Target, a DUF4431 domain-containing protein from Xenorhabdus (possibly one domain of it): MLKKIAVALFLVSATANATDLPYFKTVGVSGILSTVDGDDDGLPYSLKEMPVIKLDSPVNVIAPSSDDEDTETFTEIGVSTIQLAMDKDWMMEKFRQMKGQRARVMCGFYHSHTAHHVTPVVCDVANITTIN

Starting antibody Fv: VH: EVQLVESGGGLVQPGGSLRLSCAASGYTNPYYDYHWVRQAPGKGLEWIGGIDPVRGKTIFSPKFKGRFTISADTSKNTAYLQMNSLRAEDTAVYYCAREFFRLVFDYWGQGTLVTVSS VL: DIQMTQSPSSLSASVGDRVTITCRASSSSSGSYYHWYQQKPGKAPKLLIYSTDNLQSGVPSRFSGSRSGTDFTLTISSLQPEDFATYYCQQDSLRTLTVTFGQGTKVEIK

The site combines target strand residues, including Y110 and D124, with loops carrying F24, L43 to Y45, E72, D87, K88 and S112 to H117. Numbering is sequential along each chain. Every structure and binding outcome here is a computed prediction, not a measurement.

## Variant 1: CDR-H1

Problem: The heavy-chain swaps are T to S at position 28, P to S at 30, Y to A at 31 and D to S at 33. T28 and P30 lack steady contacts, Y31 rests on target Y45 and makes a backbone hydrogen bond to H116, and D33 lies against target T114. What do smaller side chains do?

Solution: The variant scores above the start and becomes the running best. The pose shifts, heavy-chain A31 keeps the tyrosine's contacts, and heavy-chain R55 gains packing and a hydrogen bond with target T114. The ring seems dispensable, though no single swap can take the credit.

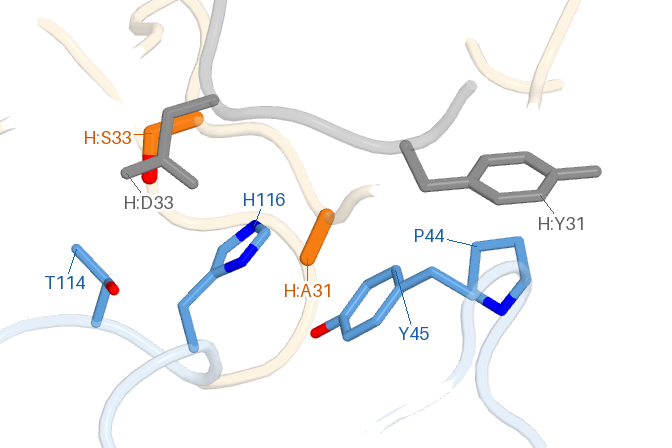
Heavy-chain Y to A at 31 and D to S at 33, with old side chains gray, new ones orange, and target P44, Y45, T114 and H116 blue. Each close-up shows one of several predicted models, with close polar atoms joined by dashes; the text follows the consensus of the predictions, so the two can differ.

## Variant 2: Both chains

Problem: Heavy-chain S to T at position 30 and S to D at 33 join light-chain Y to I at 50 and S to G at 51. The heavy-chain serines graze target Y45, H116 and T114. Light-chain Y50 packs against and hydrogen-bonds to target D87, which S51 brushes. What follows?

Solution: The modelled interface deteriorates sharply. No reliable pose emerges, so the cause stays unclear.

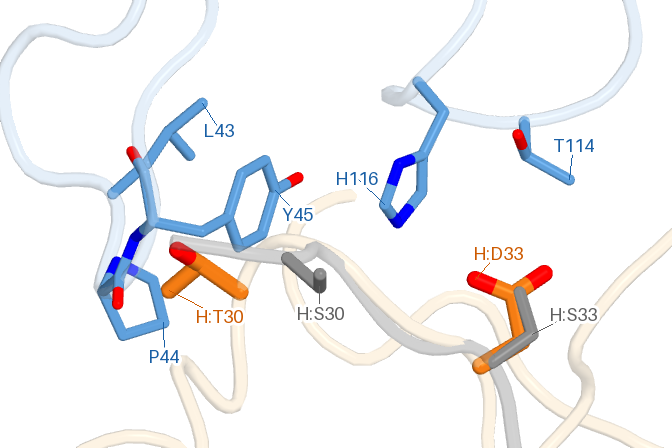
Heavy-chain S to T at 30 and S to D at 33, overlaid on the earlier pose near target Y45, T114 and H116.

## Variant 3: Two serines

Problem: Heavy-chain S to E at position 28 accompanies light-chain S to V at 51. The first serine skims target P44 and Y45, the second D87. Do these swaps matter?

Solution: The variant scores far below the running best and has no dependable pose. Added charge or branching may fit poorly even where contact is light.

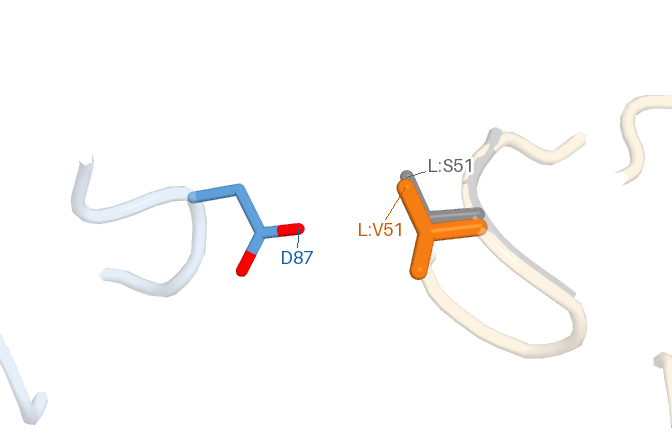
Light-chain S to V at 51, overlaid on the earlier pose beside target D87.

## Variant 4: CDR-L1 and CDR-L3

Problem: The light-chain swaps are S to F at position 30 and T to R at 96, where the old residues just reach target F24 and D70, respectively. How do larger ones fare?

Solution: They score below the running best. The pose is uncertain, and neither swap can be singled out.

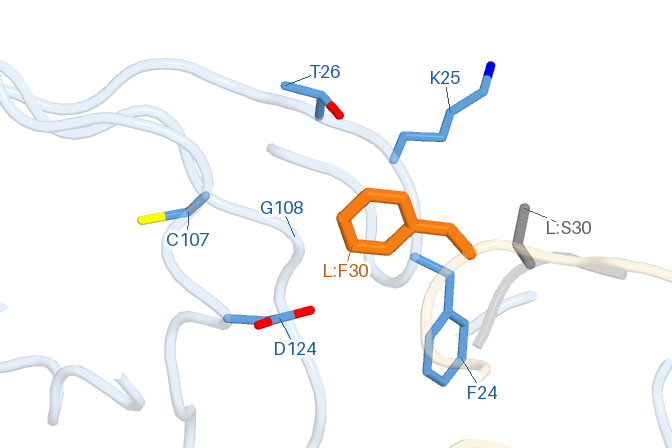
Light-chain S to F at 30, near target F24, K25 and T26.

## Variant 5: Light-chain 95

Problem: Light-chain R95 lies against target F24 and P64 and shares a backbone hydrogen bond with E72. What does R to L at position 95 do?

Solution: The modelled interface deteriorates greatly, leaving no trustworthy pose. Leucine may lack the reach or polar tip that this spot needs.

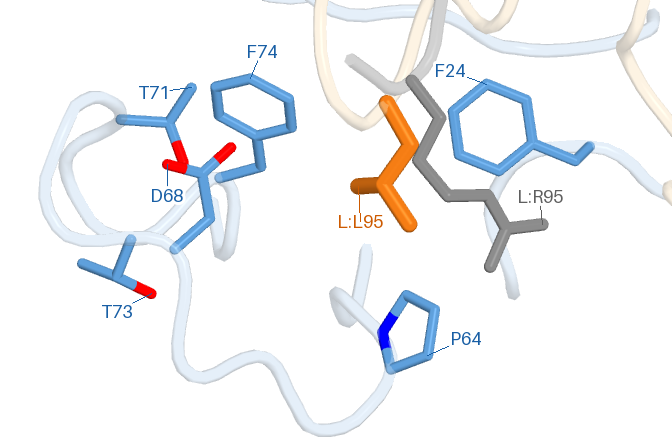
Light-chain R to L at 95, near target F24, P64 and D68.

## Variant 6: Heavy-chain 32

Problem: Heavy-chain Y32 grazes target H116. What comes of Y to W at position 32?

Solution: The modelled interface improves, and the swap is kept. W32 packs against target H116, probably because its broader ring covers more of the histidine. That apparently outweighs losing heavy-chain A31's hydrogen bond to H116 and light-chain Y50's packing with target D87.

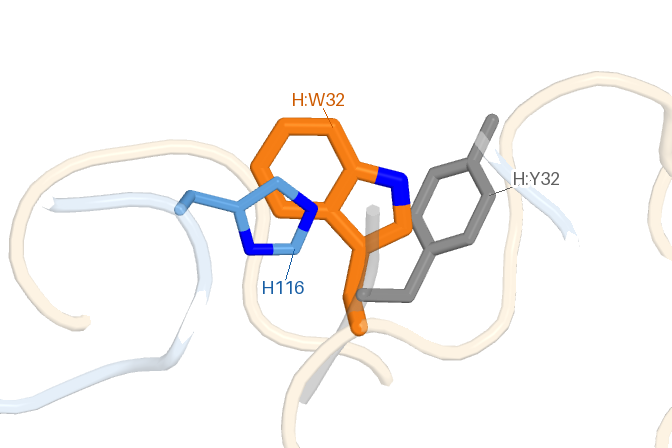
Heavy-chain Y to W at 32, beside target H116.

## Variant 7: Two aliphatic residues

Problem: Heavy-chain V to A at position 54 comes with light-chain L to G at 94. The valine sits against target L43, Y45 and A115, the leucine against Y110. What is the result?

Solution: The pair scores far below the running best, without a reliable pose. Loss of hydrophobic packing at either or both patches is a plausible cause.

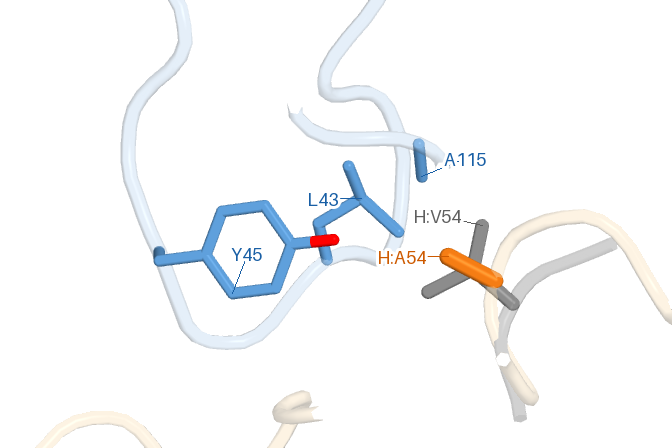
Heavy-chain V to A at 54, overlaid on the earlier pose near target L43, Y45 and A115.

## Variant 8: Heavy-chain 52

Problem: Heavy-chain D52 touches target T114 and hydrogen-bonds to the backbone of A115. How does D to R at position 52 fare?

Solution: It scores far below the running best, and the pose becomes uncertain. A long, positive side chain probably cannot replace a short hydrogen-bond acceptor against this loop.

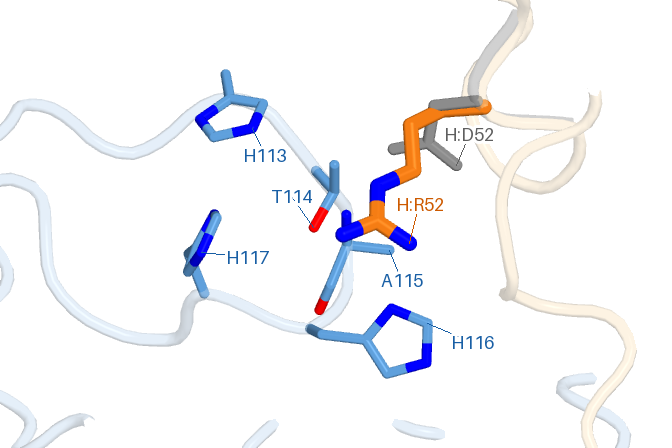
Heavy-chain D to R at 52, overlaid on the earlier pose along target H113 to H117.

## Variant 9: Light-chain 31

Problem: Light-chain G31 makes glancing contact with target F24. What happens with G to F at position 31?

Solution: This variant scores above the running best and replaces it. F31 packs against target F24, G108 and D124, likely covering surface that glycine leaves bare. Heavy-chain contacts also change: Y27 gains target P44 and Y45, while W32 loses its packing with H116 and D52 its bond to A115.

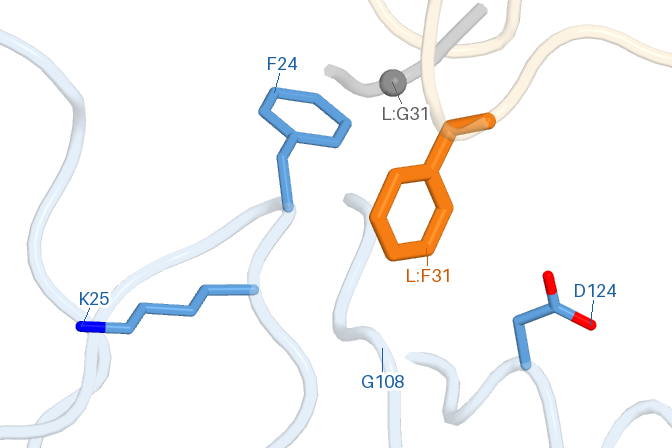
Light-chain G to F at 31, among target F24, K25, G108 and D124.

## Variant 10: Heavy-chain 103

Problem: Heavy-chain L103 has no lasting contact with the target. What does L to Y at position 103 bring?

Solution: The modelled interface deteriorates badly, although Y103 hydrogen-bonds to target H113. Heavy-chain Y27 and S28 lose contacts along target P44 to S46, so the new bond may come at a cost elsewhere.

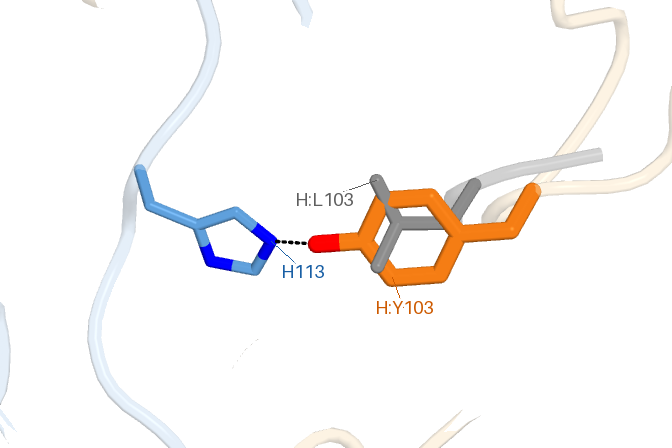
Heavy-chain L to Y at 103, beside target H113.

## Variant 11: Two arginines

Problem: The heavy-chain swaps are N to R at position 29 and S to R at 33. N29 brushes target S46, and S33 hydrogen-bonds to the backbone of target A115. How does the pair score?

Solution: It scores above the running best, and both swaps carry forward. In a shifted pose, R33 hydrogen-bonds to the backbone and side chain of target H113 and rests on T114, while R29 only skims P44 and Y45. Heavy-chain S30 and W32 gain contacts as Y27 and S28 lose some. R33 looks the likelier contributor, but is not tested alone.

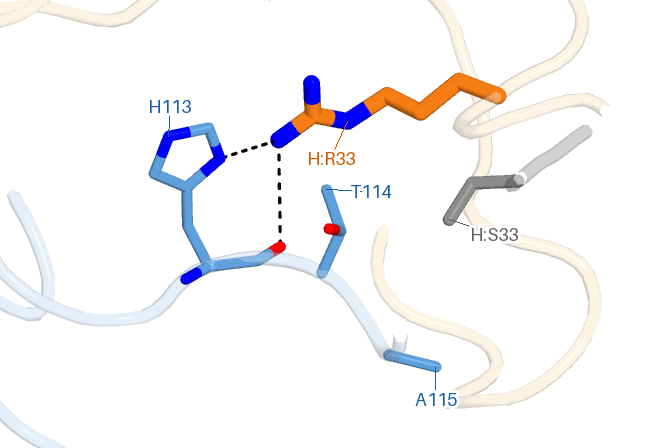
Heavy-chain S to R at 33, with target H113, T114 and A115.

## Variant 12: Heavy-chain 29 and 103

Problem: Heavy-chain R to N at position 29 is paired with L to Y at 103. R29 grazes target P44 and Y45, and L103 has no steady partner. Which way does this go?

Solution: The modelled interface deteriorates. N29 grazes the same residues, Y103 scarcely reaches target H113, and heavy-chain R33 loses its bond to that histidine's backbone. Y103 and R33 may compete for H113.

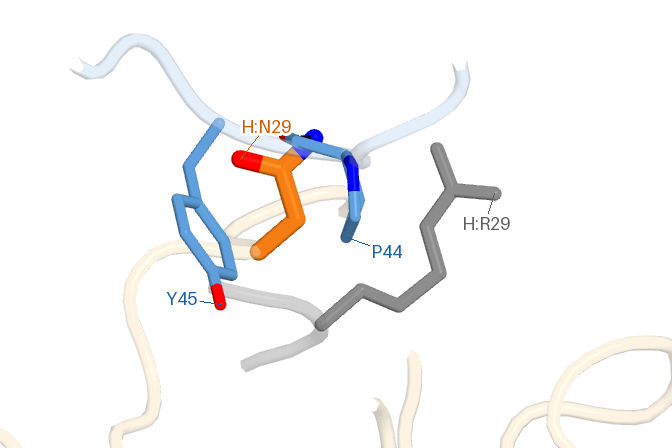
Heavy-chain R to N at 29, near target P44 and Y45.

## Variant 13: Across the site

Problem: Heavy-chain R to N at position 55 joins light-chain Y to S at 50, N to R at 54 and L to Y at 94. R55 hydrogen-bonds to target S112 and T114 and lies against A115. Y50 brushes target D87, N54 contacts target D87 and K88, and L94 rests on target Y110. What is the net effect?

Solution: The variant scores far below the running best, in a different pose. Light-chain R54 forms a salt bridge with target D124, and Y94 contacts target F24, Y110, H111 and H113. Heavy-chain N55, however, only grazes A115, suggesting that the new contacts do not repay those given up.

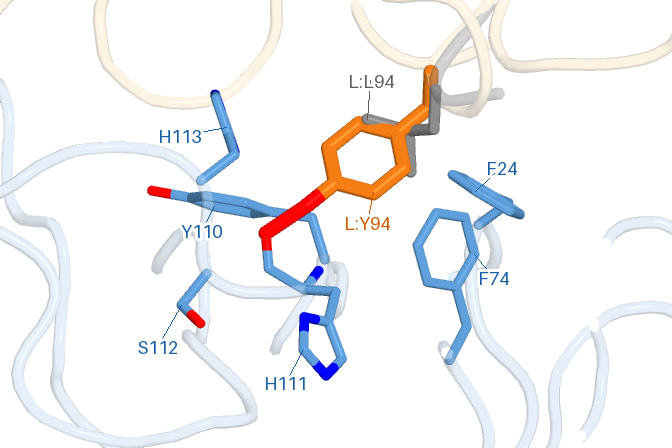
Light-chain L to Y at 94, with the old binder overlaid on the new pose near target F24, Y110, H111 and H113.

## Variant 14: Heavy-chain 33 and 103

Problem: Heavy-chain R to D at position 33 accompanies L to Y at 103. R33 holds target H113 and T114, while L103 touches nothing steadily. How does this combination fare?

Solution: It scores about level with the running best, which stays in place. D33 packs against target T114 and hydrogen-bonds to the A115 backbone, while Y103 bonds to H113. Together they may stand in for R33, so the tyrosine's effect seems to depend on its neighbours.

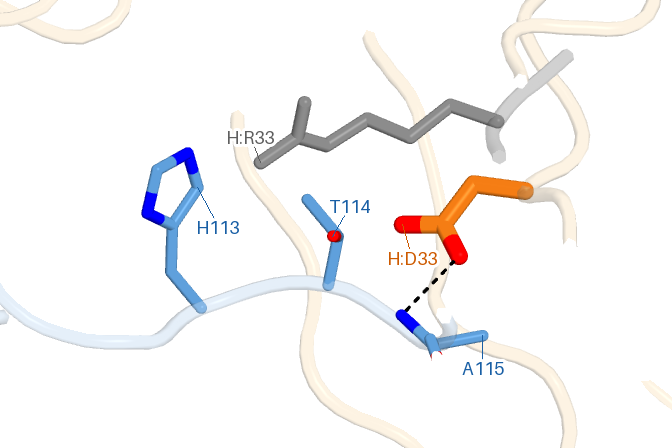
Heavy-chain R to D at 33, with target H113, T114 and A115.

## Variant 15: Two swaps per chain

Problem: Heavy-chain A to L at position 31 and R to H at 55 join light-chain Y to T at 50 and N to D at 54. A31 skims target Y45 and H116, and R55 engages target S112, T114 and A115. Y50 brushes target D87, while N54 bonds to its backbone and rests on K88. What results?

Solution: The modelled interface deteriorates steeply. Light-chain D54 gains a salt bridge with target K88, but heavy-chain H55 keeps only the A115 contact. Losing R55's hydrogen bonds may matter, as in variant 13, though both variants also alter light-chain 50 and 54.

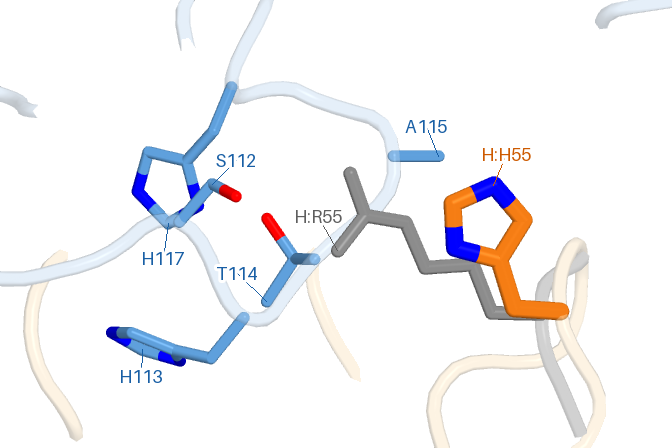
Heavy-chain R to H at 55, near target S112, T114 and A115.

## What the target wants

The overall best is variant 11, which scores far above the start: VH: EVQLVESGGGLVQPGGSLRLSCAASGYSRSAWRYHWVRQAPGKGLEWIGGIDPVRGKTIFSPKFKGRFTISADTSKNTAYLQMNSLRAEDTAVYYCAREFFRLVFDYWGQGTLVTVSS VL: DIQMTQSPSSLSASVGDRVTITCRASSSSSFSYYHWYQQKPGKAPKLLIYSTDNLQSGVPSRFSGSRSGTDFTLTISSLQPEDFATYYCQQDSLRTLTVTFGQGTKVEIK

It carries heavy-chain S28, R29, S30, A31, W32 and R33, plus light-chain F31.

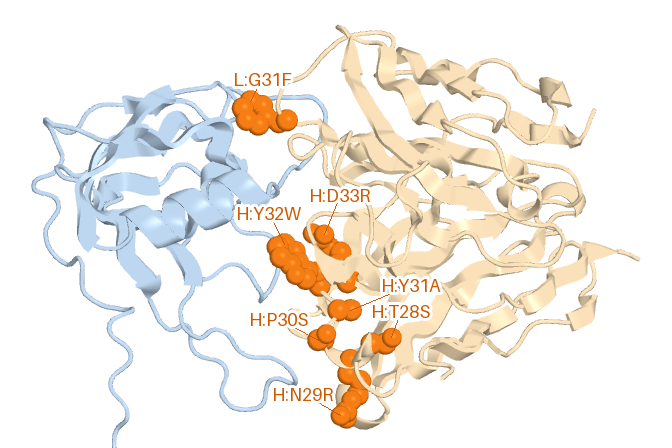
The final complex, with the target pale blue, the binder pale orange and side chains that differ from the start as orange spheres.

The predictions favor hydrogen bonds to the target's S112 to H117 loop from heavy-chain R33, D52 and R55, with a broad aromatic at 32 alongside. D33 with Y103 is a comparable alternative. They also favor hydrophobic cover: heavy-chain V54 on target L43 and Y45, light-chain F31 on F24, and light-chain L94 on Y110. Salt bridges, untested by any swap, link heavy-chain R102 to target D87 and D124, heavy-chain K57 to E72, and light-chain D53 to K88.

The clearest swaps to avoid are arginine at heavy-chain 52, leucine at light-chain 95, and tyrosine at heavy-chain 103 without D33. Combined swaps also argue against shrinking heavy-chain 54 or 55 or light-chain 94, and against changing light-chain 50 or 51. Overall, the predictions favor adding contacts while keeping a hold on the histidine-rich loop.